# Tuning a minibinder against a YlbF family regulator

The target is a YlbF family regulator, or possibly one domain of it.

Target sequence: MMNGADLYSYLQDKQLELNKALRLAKDRGIDLANAEYAYKKAKAKFIASARLEKVAVTLIRDLAQGDEYIAELRLRRDTAKVLYLNAQEAINVFKLQCRLVESQLKREWQDG

The site is helical, mixing nonpolar target residues such as L75, V82, L83 and F94 with polar ones such as K20, R28 and N86.

Starting 64-residue minibinder: ETIIEKFIEGFGTNKADMFGISADAFKEKALEAVKGMSGQEAYNFFQSEEGKTAVNEIVEELRS

The two are predicted to dock like this:
């Protein structure tokens, strides 16, 4: 239904959406890295403190998992990871859309 | 804004971009679906098959 000029304009719009999605995925990746760092740092401090207090080694992991502060940081890490993965999925969708439109443009340009 | 509220907001932004729906409308409906749950419970719900179905139903409702 679309002529070549319309397809080209549509492709340009999709490339802009792709660039926006790439920037978002970068921001989500930075958020994930920060959340992972905060979680690992707090867990390491918890473990070190438990060892200094001579808590049984077999209990330290279970106590860390049940700690309210560590659980909050774990949730922040887990949610940041899902958002990062979802941003990557959006990139893949836009990349496919660009390839499909590009293929249509090449086919119409070469037709004849 | 709680951890789960920020999660739902980000999730809604991705859905709005992909499906052409209102991010705010998605956020409202998703928050209602997990009303009364702790942050961890809400996260676990969204990762479950039941939660994935609920999200799909919200998206379908908003697209119609």
């Amino acid at each position: 239904m679309m002529n070549g000029a319309d397809l080209y304009s549509y492709l340009q719009d999709k490339q802009l959406e792709l660039n926006k999605a790439l920037r978002l995925a970068k921001d989500r990746g930075i958020d994930l890295a920060n959340a992972e760092y905060a979680y690992k740092k707090a867990k390491a401090k918890f473990i070190a403190s438990a060892r200094l207090e001579k808590v049984a080694v077999t209990l330290i992991r279970d106590l860390a998992q049940g700690d309210e502060y560590i659980a909050e940081l774990r949730l922040r890490r887990d949610t940041a990871k899902v958002l990062y993965l979802n941003a990557q999925e959006a990139i893949n969708v836009f990349k496919l859309q660009c390839r499909l439109v590009e293929s249509q443009l090449k086919r119409e340009w070469q037709d004849g | 804004e709680t951890i789960i509220e920020k999660f739902i907001e980000g999730f809604g932004t991705n859905k709005a971009d992909m499906f052409g729906i209102s991010a705010d409308a998605f956020k409202e409906k998703a928050l209602e679906a997990v009303k009364g749950m702790s942050g961890q419970e809400a996260y676990n719900f969204f990762q479950s098959e039941e939660g994935k179905t609920a999200v799909n139903e919200i998206v379908e409702e908003l697209r119609s």

The binder engages through I3, F7, F11, N14 and M18 on helix 1 and Y43 on helix 3. Nothing here rests on binding measurements; every structure and outcome is predicted. Each trial mutates the current lead, initially the starting binder.

## Trial 1: G39->D

Q: What is the predicted effect of G39->D on complex formation?

A: Complex formation is predicted to be favoured, and the mutation is kept. On helix 3, glycine and aspartate alike only graze target L75, so the contacts do not explain the gain.

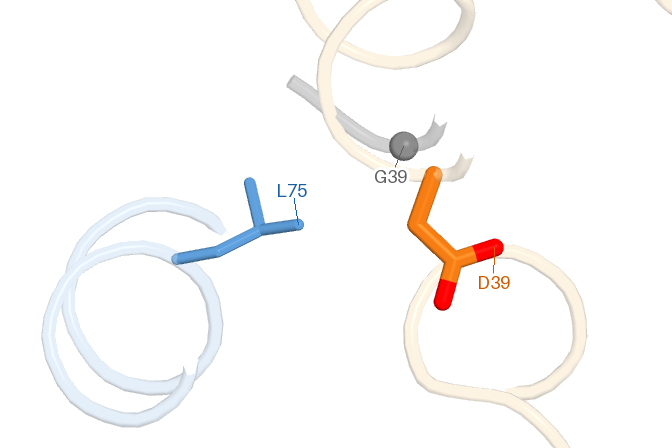
G39->D beside target L75, with the old residue gray, the new orange and the target blue. In every panel, a dashed line is a polar contact in that particular model; some don't hold up in repeat predictions, and the text doesn't count them.

## Trial 2: F7->V, G10->N, D39->F

Q: Would F7->V, G10->N and D39->F help or hurt the interaction?

A: They are predicted to hurt greatly. In the current lead, F7 rests against target T79, V82 and L83, while binder G10 skims target R28 and L83, and binder D39 skims target L75. The variant cannot be placed reliably. Valine may be too small to replace the ring, but no mutation is isolated.

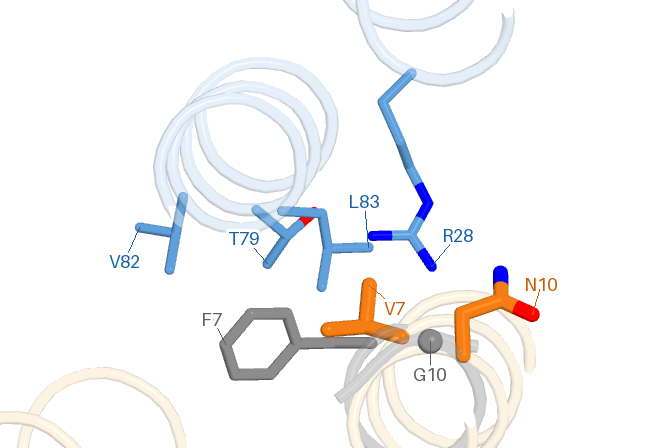
F7->V and G10->N overlaid on the earlier pose, near target R28, T79, V82 and L83.

## Trial 3: F11->L

Q: Does the F11->L variant lose predicted affinity?

A: Yes, a great deal. Binder F11 lies against target N86, and with leucine no dependable binding mode emerges. A flat ring may cover the asparagine better than a branched chain.

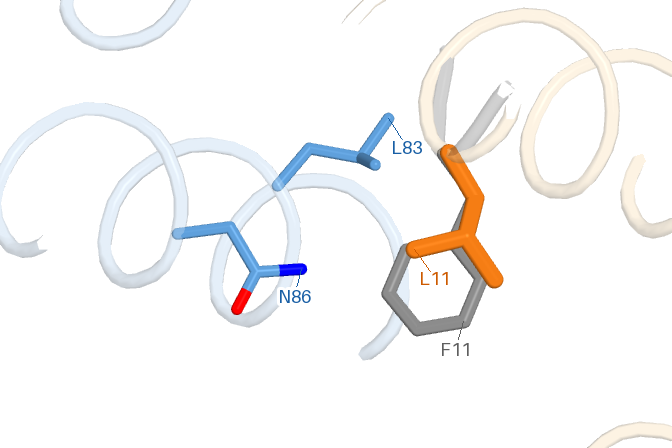
F11->L overlaid on the earlier pose, near target L83 and N86.

## Trial 4: I3->L, F7->Y, Q47->Y

Q: Do I3->L, F7->Y and Q47->Y make a poorer binder than the current lead?

A: Yes, a far poorer one is predicted. Binder I3 nestles against target E72, L75 and R76, and binder Q47, on helix 3, brushes target V82. The new contacts are uncertain. Tyrosine's hydroxyl may suit F7's largely nonpolar patch badly, though any of the mutations could be responsible.

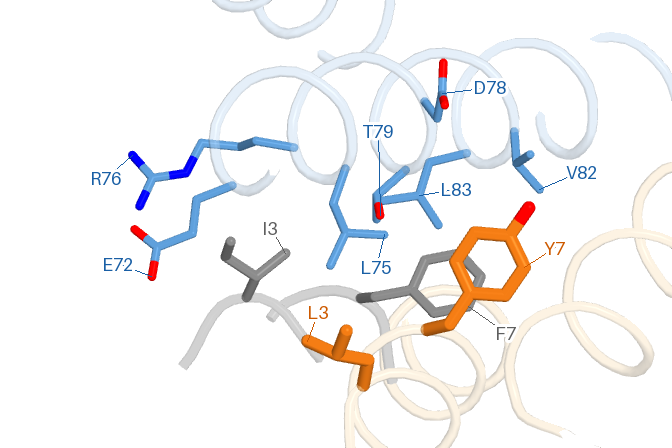
F7->Y and I3->L among target E72, L75, R76, T79, V82 and L83.

## Trial 5: D17->A

Q: How is D17->A expected to affect complex formation?

A: It is predicted to be strongly disfavoured. Binder D17, on helix 1, forms a salt bridge with target K20. The variant has no trustworthy placement, perhaps because alanine removes that pairing and offers little in return.

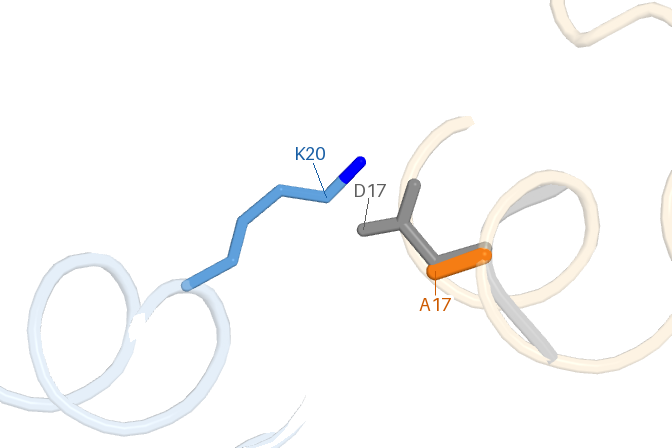
D17->A overlaid on the earlier pose, beside target K20.

## Trial 6: F11->R, N14->R, Q47->T

Q: Would F11->R, N14->R and Q47->T help or hurt?

A: They hurt badly in the prediction. The F11 ring against target N86 is removed, while binder N14 only skirts target N86, A87 and A90, and binder Q47 target V82. The variant's position is unresolved. Two arginines near target R28 might be repelled, but their effects are not separated from threonine's.

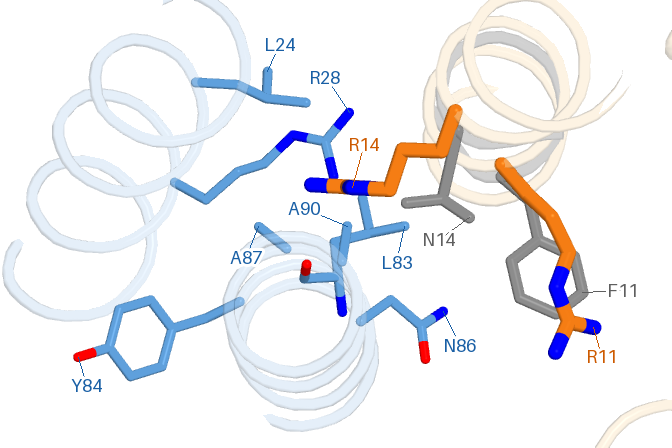
N14->R and F11->R overlaid on the earlier pose, near target R28, L83, N86 and A90.

## Trial 7: I3->L, D17->N, Y43->R

Q: Do I3->L, D17->N and Y43->R cost predicted affinity?

A: Yes, the computed loss is large. Together they reshape the contact with target E72, L75 and R76, neutralise the partner of target K20, and remove a ring from target L75, D78, T79 and V82. No convincing complex results, and each change could contribute.

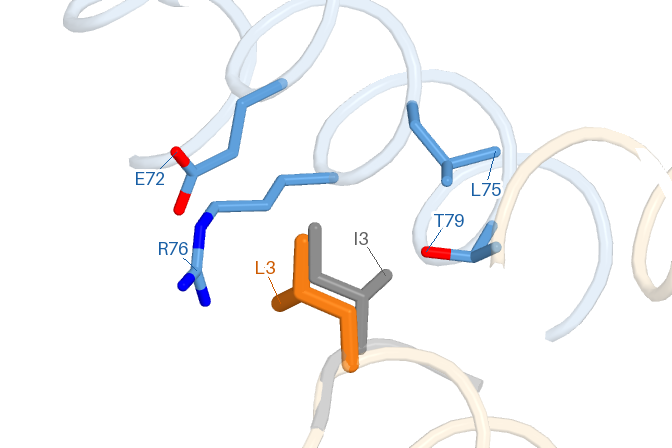
I3->L overlaid on the earlier pose, near target E72, L75, R76 and T79.

## Trial 8: Q40->F

Q: Is the Q40->F variant a poorer binder than the current lead?

A: Yes, it is modelled as much poorer. Binder Q40, on helix 3, hardly reaches target L75. Phenylalanine may be too bulky here, but without a reliable pose the cause stays open.

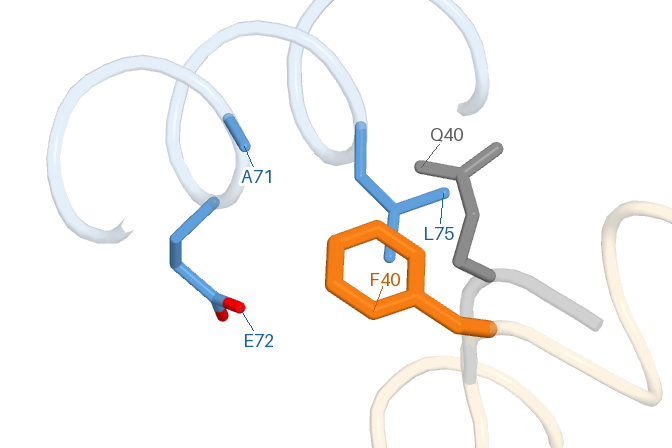
Q40->F beside target A71, E72 and L75.

## Trial 9: N14->T, D39->V, Y43->Q

Q: What do N14->T, D39->V and Y43->Q do to complex formation?

A: They are predicted to disfavour it heavily. Binder N14 and D39 make only glancing contacts, whereas Y43 spreads over target L75, D78, T79 and V82. The variant docks uncertainly; losing that ring is a plausible but unisolated cause.

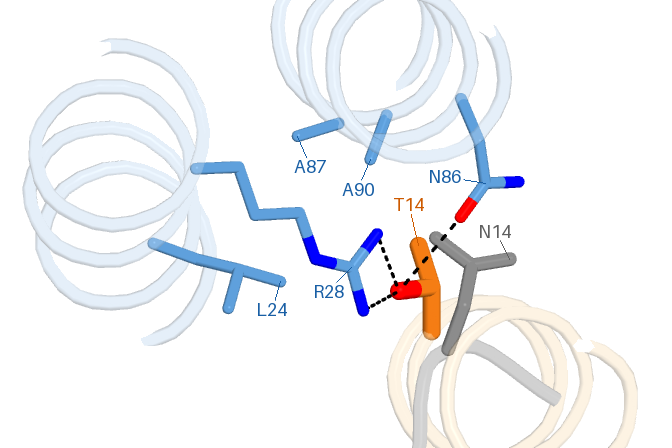
N14->T among target L24, R28, N86, A87 and A90.

## Trial 10: D17->L

Q: Would D17->L help or hurt the interaction?

A: It is predicted to help, and L17 joins D39 in the current lead. The salt bridge to target K20 gives way to packing against target K20, A21 and F94. Given alanine's failure, the charge seems dispensable when a sufficiently large nonpolar side chain takes its place.

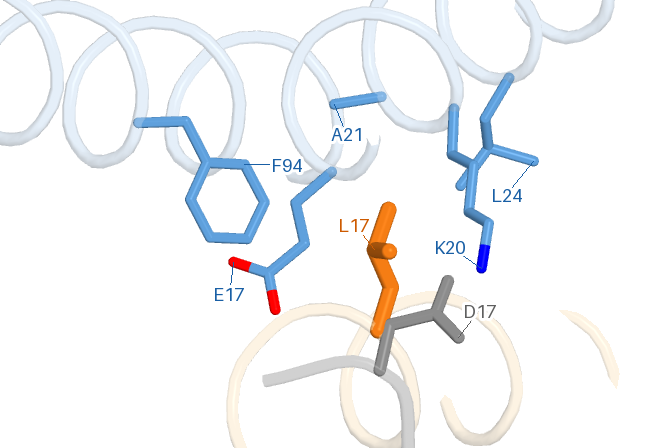
D17->L among target E17, K20, A21, L24 and F94.

## Trial 11: N14->R

Q: Does the N14->R variant lose predicted affinity?

A: Yes, sharply. In the current lead, N14 now sits against target N86 and hydrogen bonds to target R28, N86 and the L83 backbone. Arginine leaves the binding mode undefined; its length and positive charge probably fit poorly beside target R28.

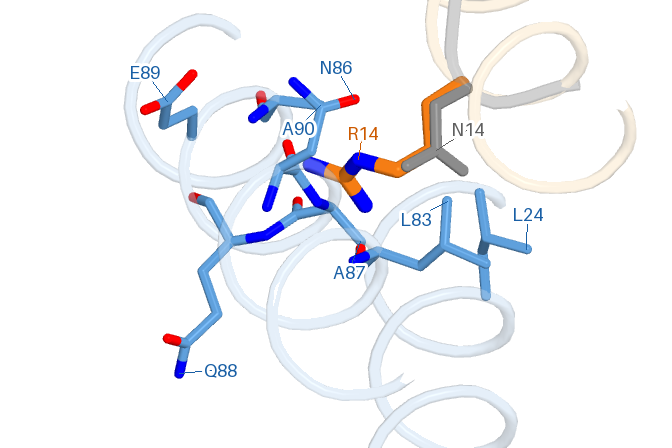
N14->R overlaid on the earlier pose, near target L24, L83, N86 and A90.

## Trial 12: Q40->F

Q: With binder L17 present, does Q40->F make a poorer binder?

A: Yes, far poorer binding is predicted. Glutamine's faint contact with target L75 is replaced by a ring against target A71, but binder F11 and N14 both lose their packing with target N86. The local gain apparently comes at the expense of helix 1.

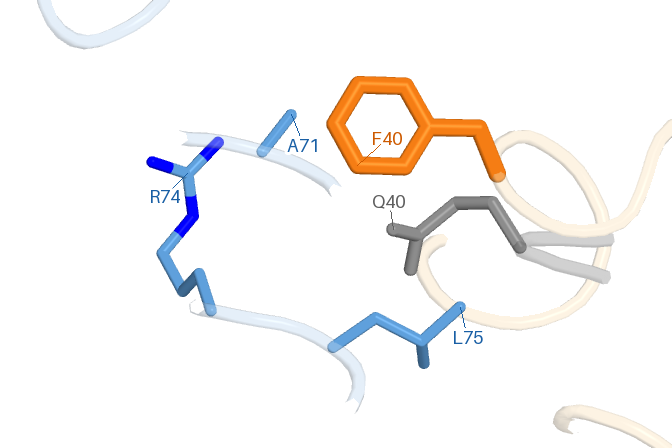
Q40->F beside target A71, R74 and L75.

## Trial 13: I3->S, F11->L, Q47->W

Q: How should I3->S, F11->L and Q47->W affect complex formation?

A: It is predicted to be greatly disfavoured. Binder I3 leans on target L75 and R76, and binder F11 on target L83 and N86. Both shrink, while tryptophan adds bulk near target V82, and no credible arrangement emerges. F11->L, harmful alone earlier, may be sufficient.

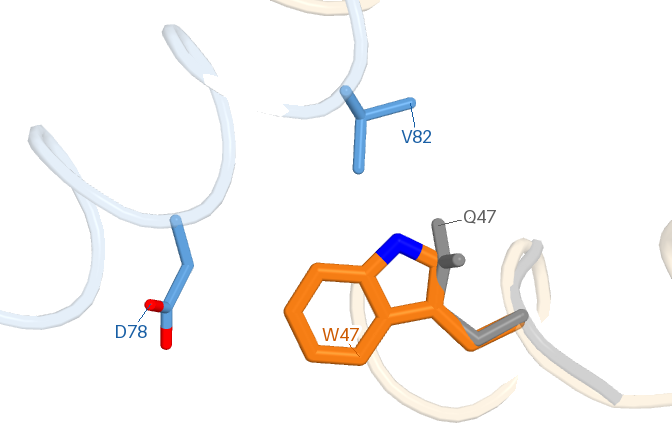
Q47->W overlaid on the earlier pose, near target D78 and V82.

## Trial 14: F7->W

Q: Would F7->W help or hurt?

A: It is expected to hurt severely. Binder F7 fits against target T79, V82 and L83, whereas the variant cannot be positioned with confidence. The larger indole may overfill this space.

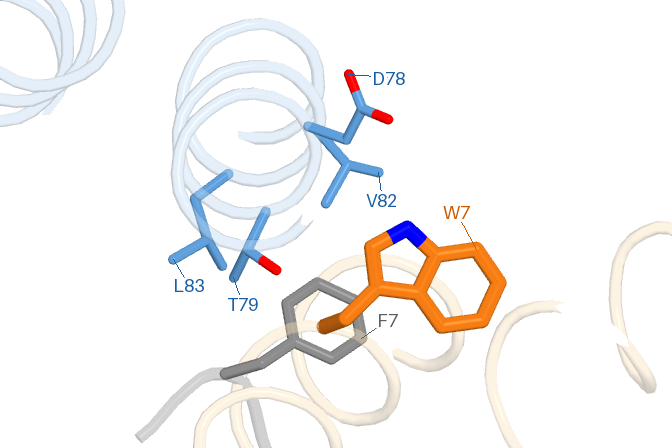
F7->W among target D78, T79, V82 and L83.

## Trial 15: T13->E, N14->E, Y43->F

Q: Does the variant with T13->E, N14->E and Y43->F lose predicted affinity?

A: No, predicted affinity rises, and all three are kept. Binder T13 only approaches target L24 and R28, but both new glutamates form salt bridges with R28. Binder E14 retains the packing and hydrogen bond with target N86, though not the bond to the L83 backbone. Binder F43 covers the same residues as tyrosine. Elsewhere, binder M18 gains contact with target V93, and binder F11 stops packing against target N86. Charge pairing is a likely contributor, but the credit belongs to the set.

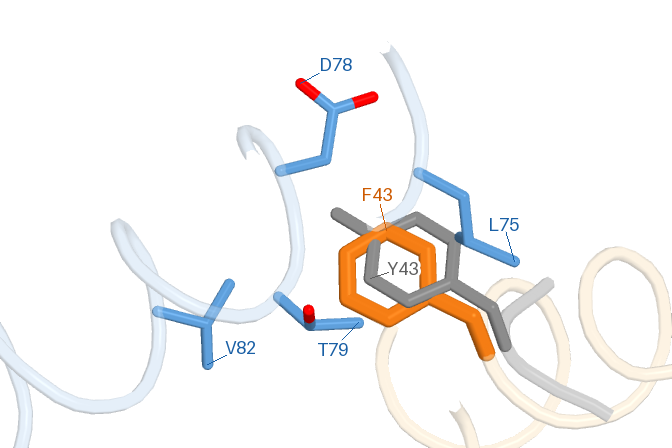
Y43->F against target L75, D78, T79 and V82.

## Trial 16: E14->Q

Q: Is the E14->Q variant a poorer binder than the current lead?

A: No, it is predicted to be about equivalent, and E14 stays. Glutamine gives up the salt bridge to target R28 but still lies against target N86 and hydrogen bonds to its backbone. Binder F11 regains packing with N86, while binder L17 loses it with target E17. A negative charge thus appears optional at position 14.

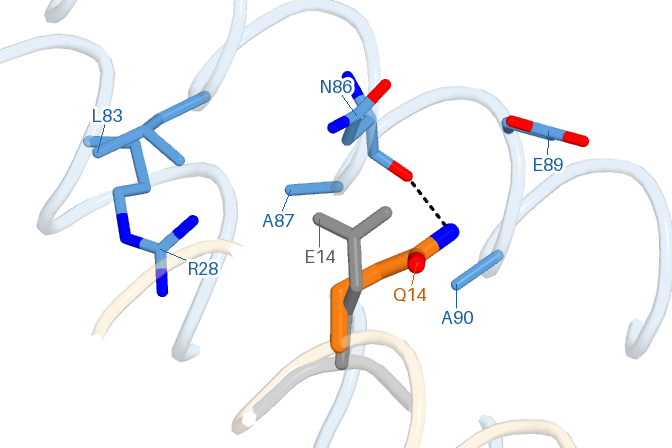
E14->Q among target R28, L83, N86 and A90.

## Trial 17: E13->Q

Q: What is the predicted effect of E13->Q on complex formation?

A: Formation is predicted to be strongly disfavoured, so E13 stays. Its salt bridge to target R28 is lost, and the variant finds no secure placement. Since glutamine is similar in size, the charge is probably what matters.

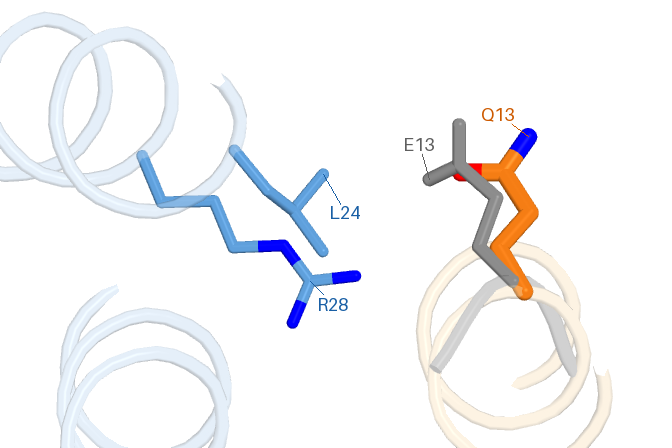
E13->Q overlaid on the earlier pose, near target L24 and R28.

## What this target wants from a binder

The best design carries T13->E, N14->E, D17->L, G39->D and Y43->F. It is predicted to bind far better than the start, with a confidently modelled interface.

Final sequence: ETIIEKFIEGFGEEKALMFGISADAFKEKALEAVKGMSDQEAFNFFQSEEGKTAVNEIVEELRS

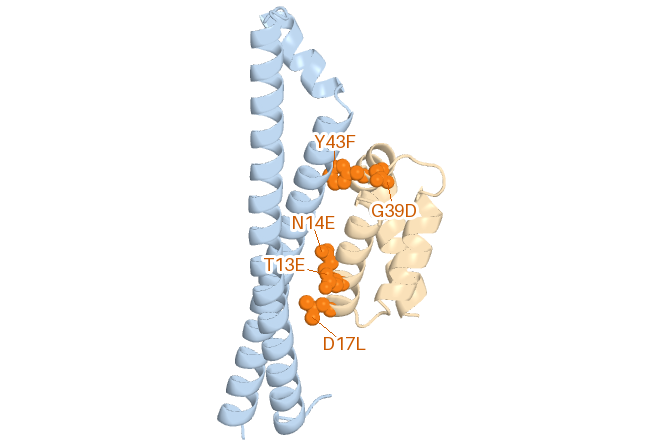
The final complex, with the target pale blue, the binder pale orange and side chains that differ from the start as orange spheres.

The predictions favour closely fitted nonpolar side chains: binder I3 against target E72, L75 and R76, binder F7 against target T79, V82 and L83, and an aromatic ring at binder position 43 over target L75, D78, T79 and V82. Further along helix 1, binder L17 covers target E17, K20, A21 and F94, and binder M18 meets target A90 and V93.

Between these patches, they favour polar partners for target R28 and N86. R28 pairs with an acid at binder position 13 and hydrogen bonds to the backbone of binder G10, while either glutamate or glutamine at position 14 serves N86. On helix 3, binder Q40 rests on target L75, and aspartate is preferred to glycine at 39 for reasons the contacts leave unclear.

Single mutations predict that a binder should avoid tryptophan at 7, leucine in place of F11, glutamine at 13, arginine at 14, alanine at 17 and phenylalanine at 40. Substitutions that fare poorly only in combinations remain individually untested.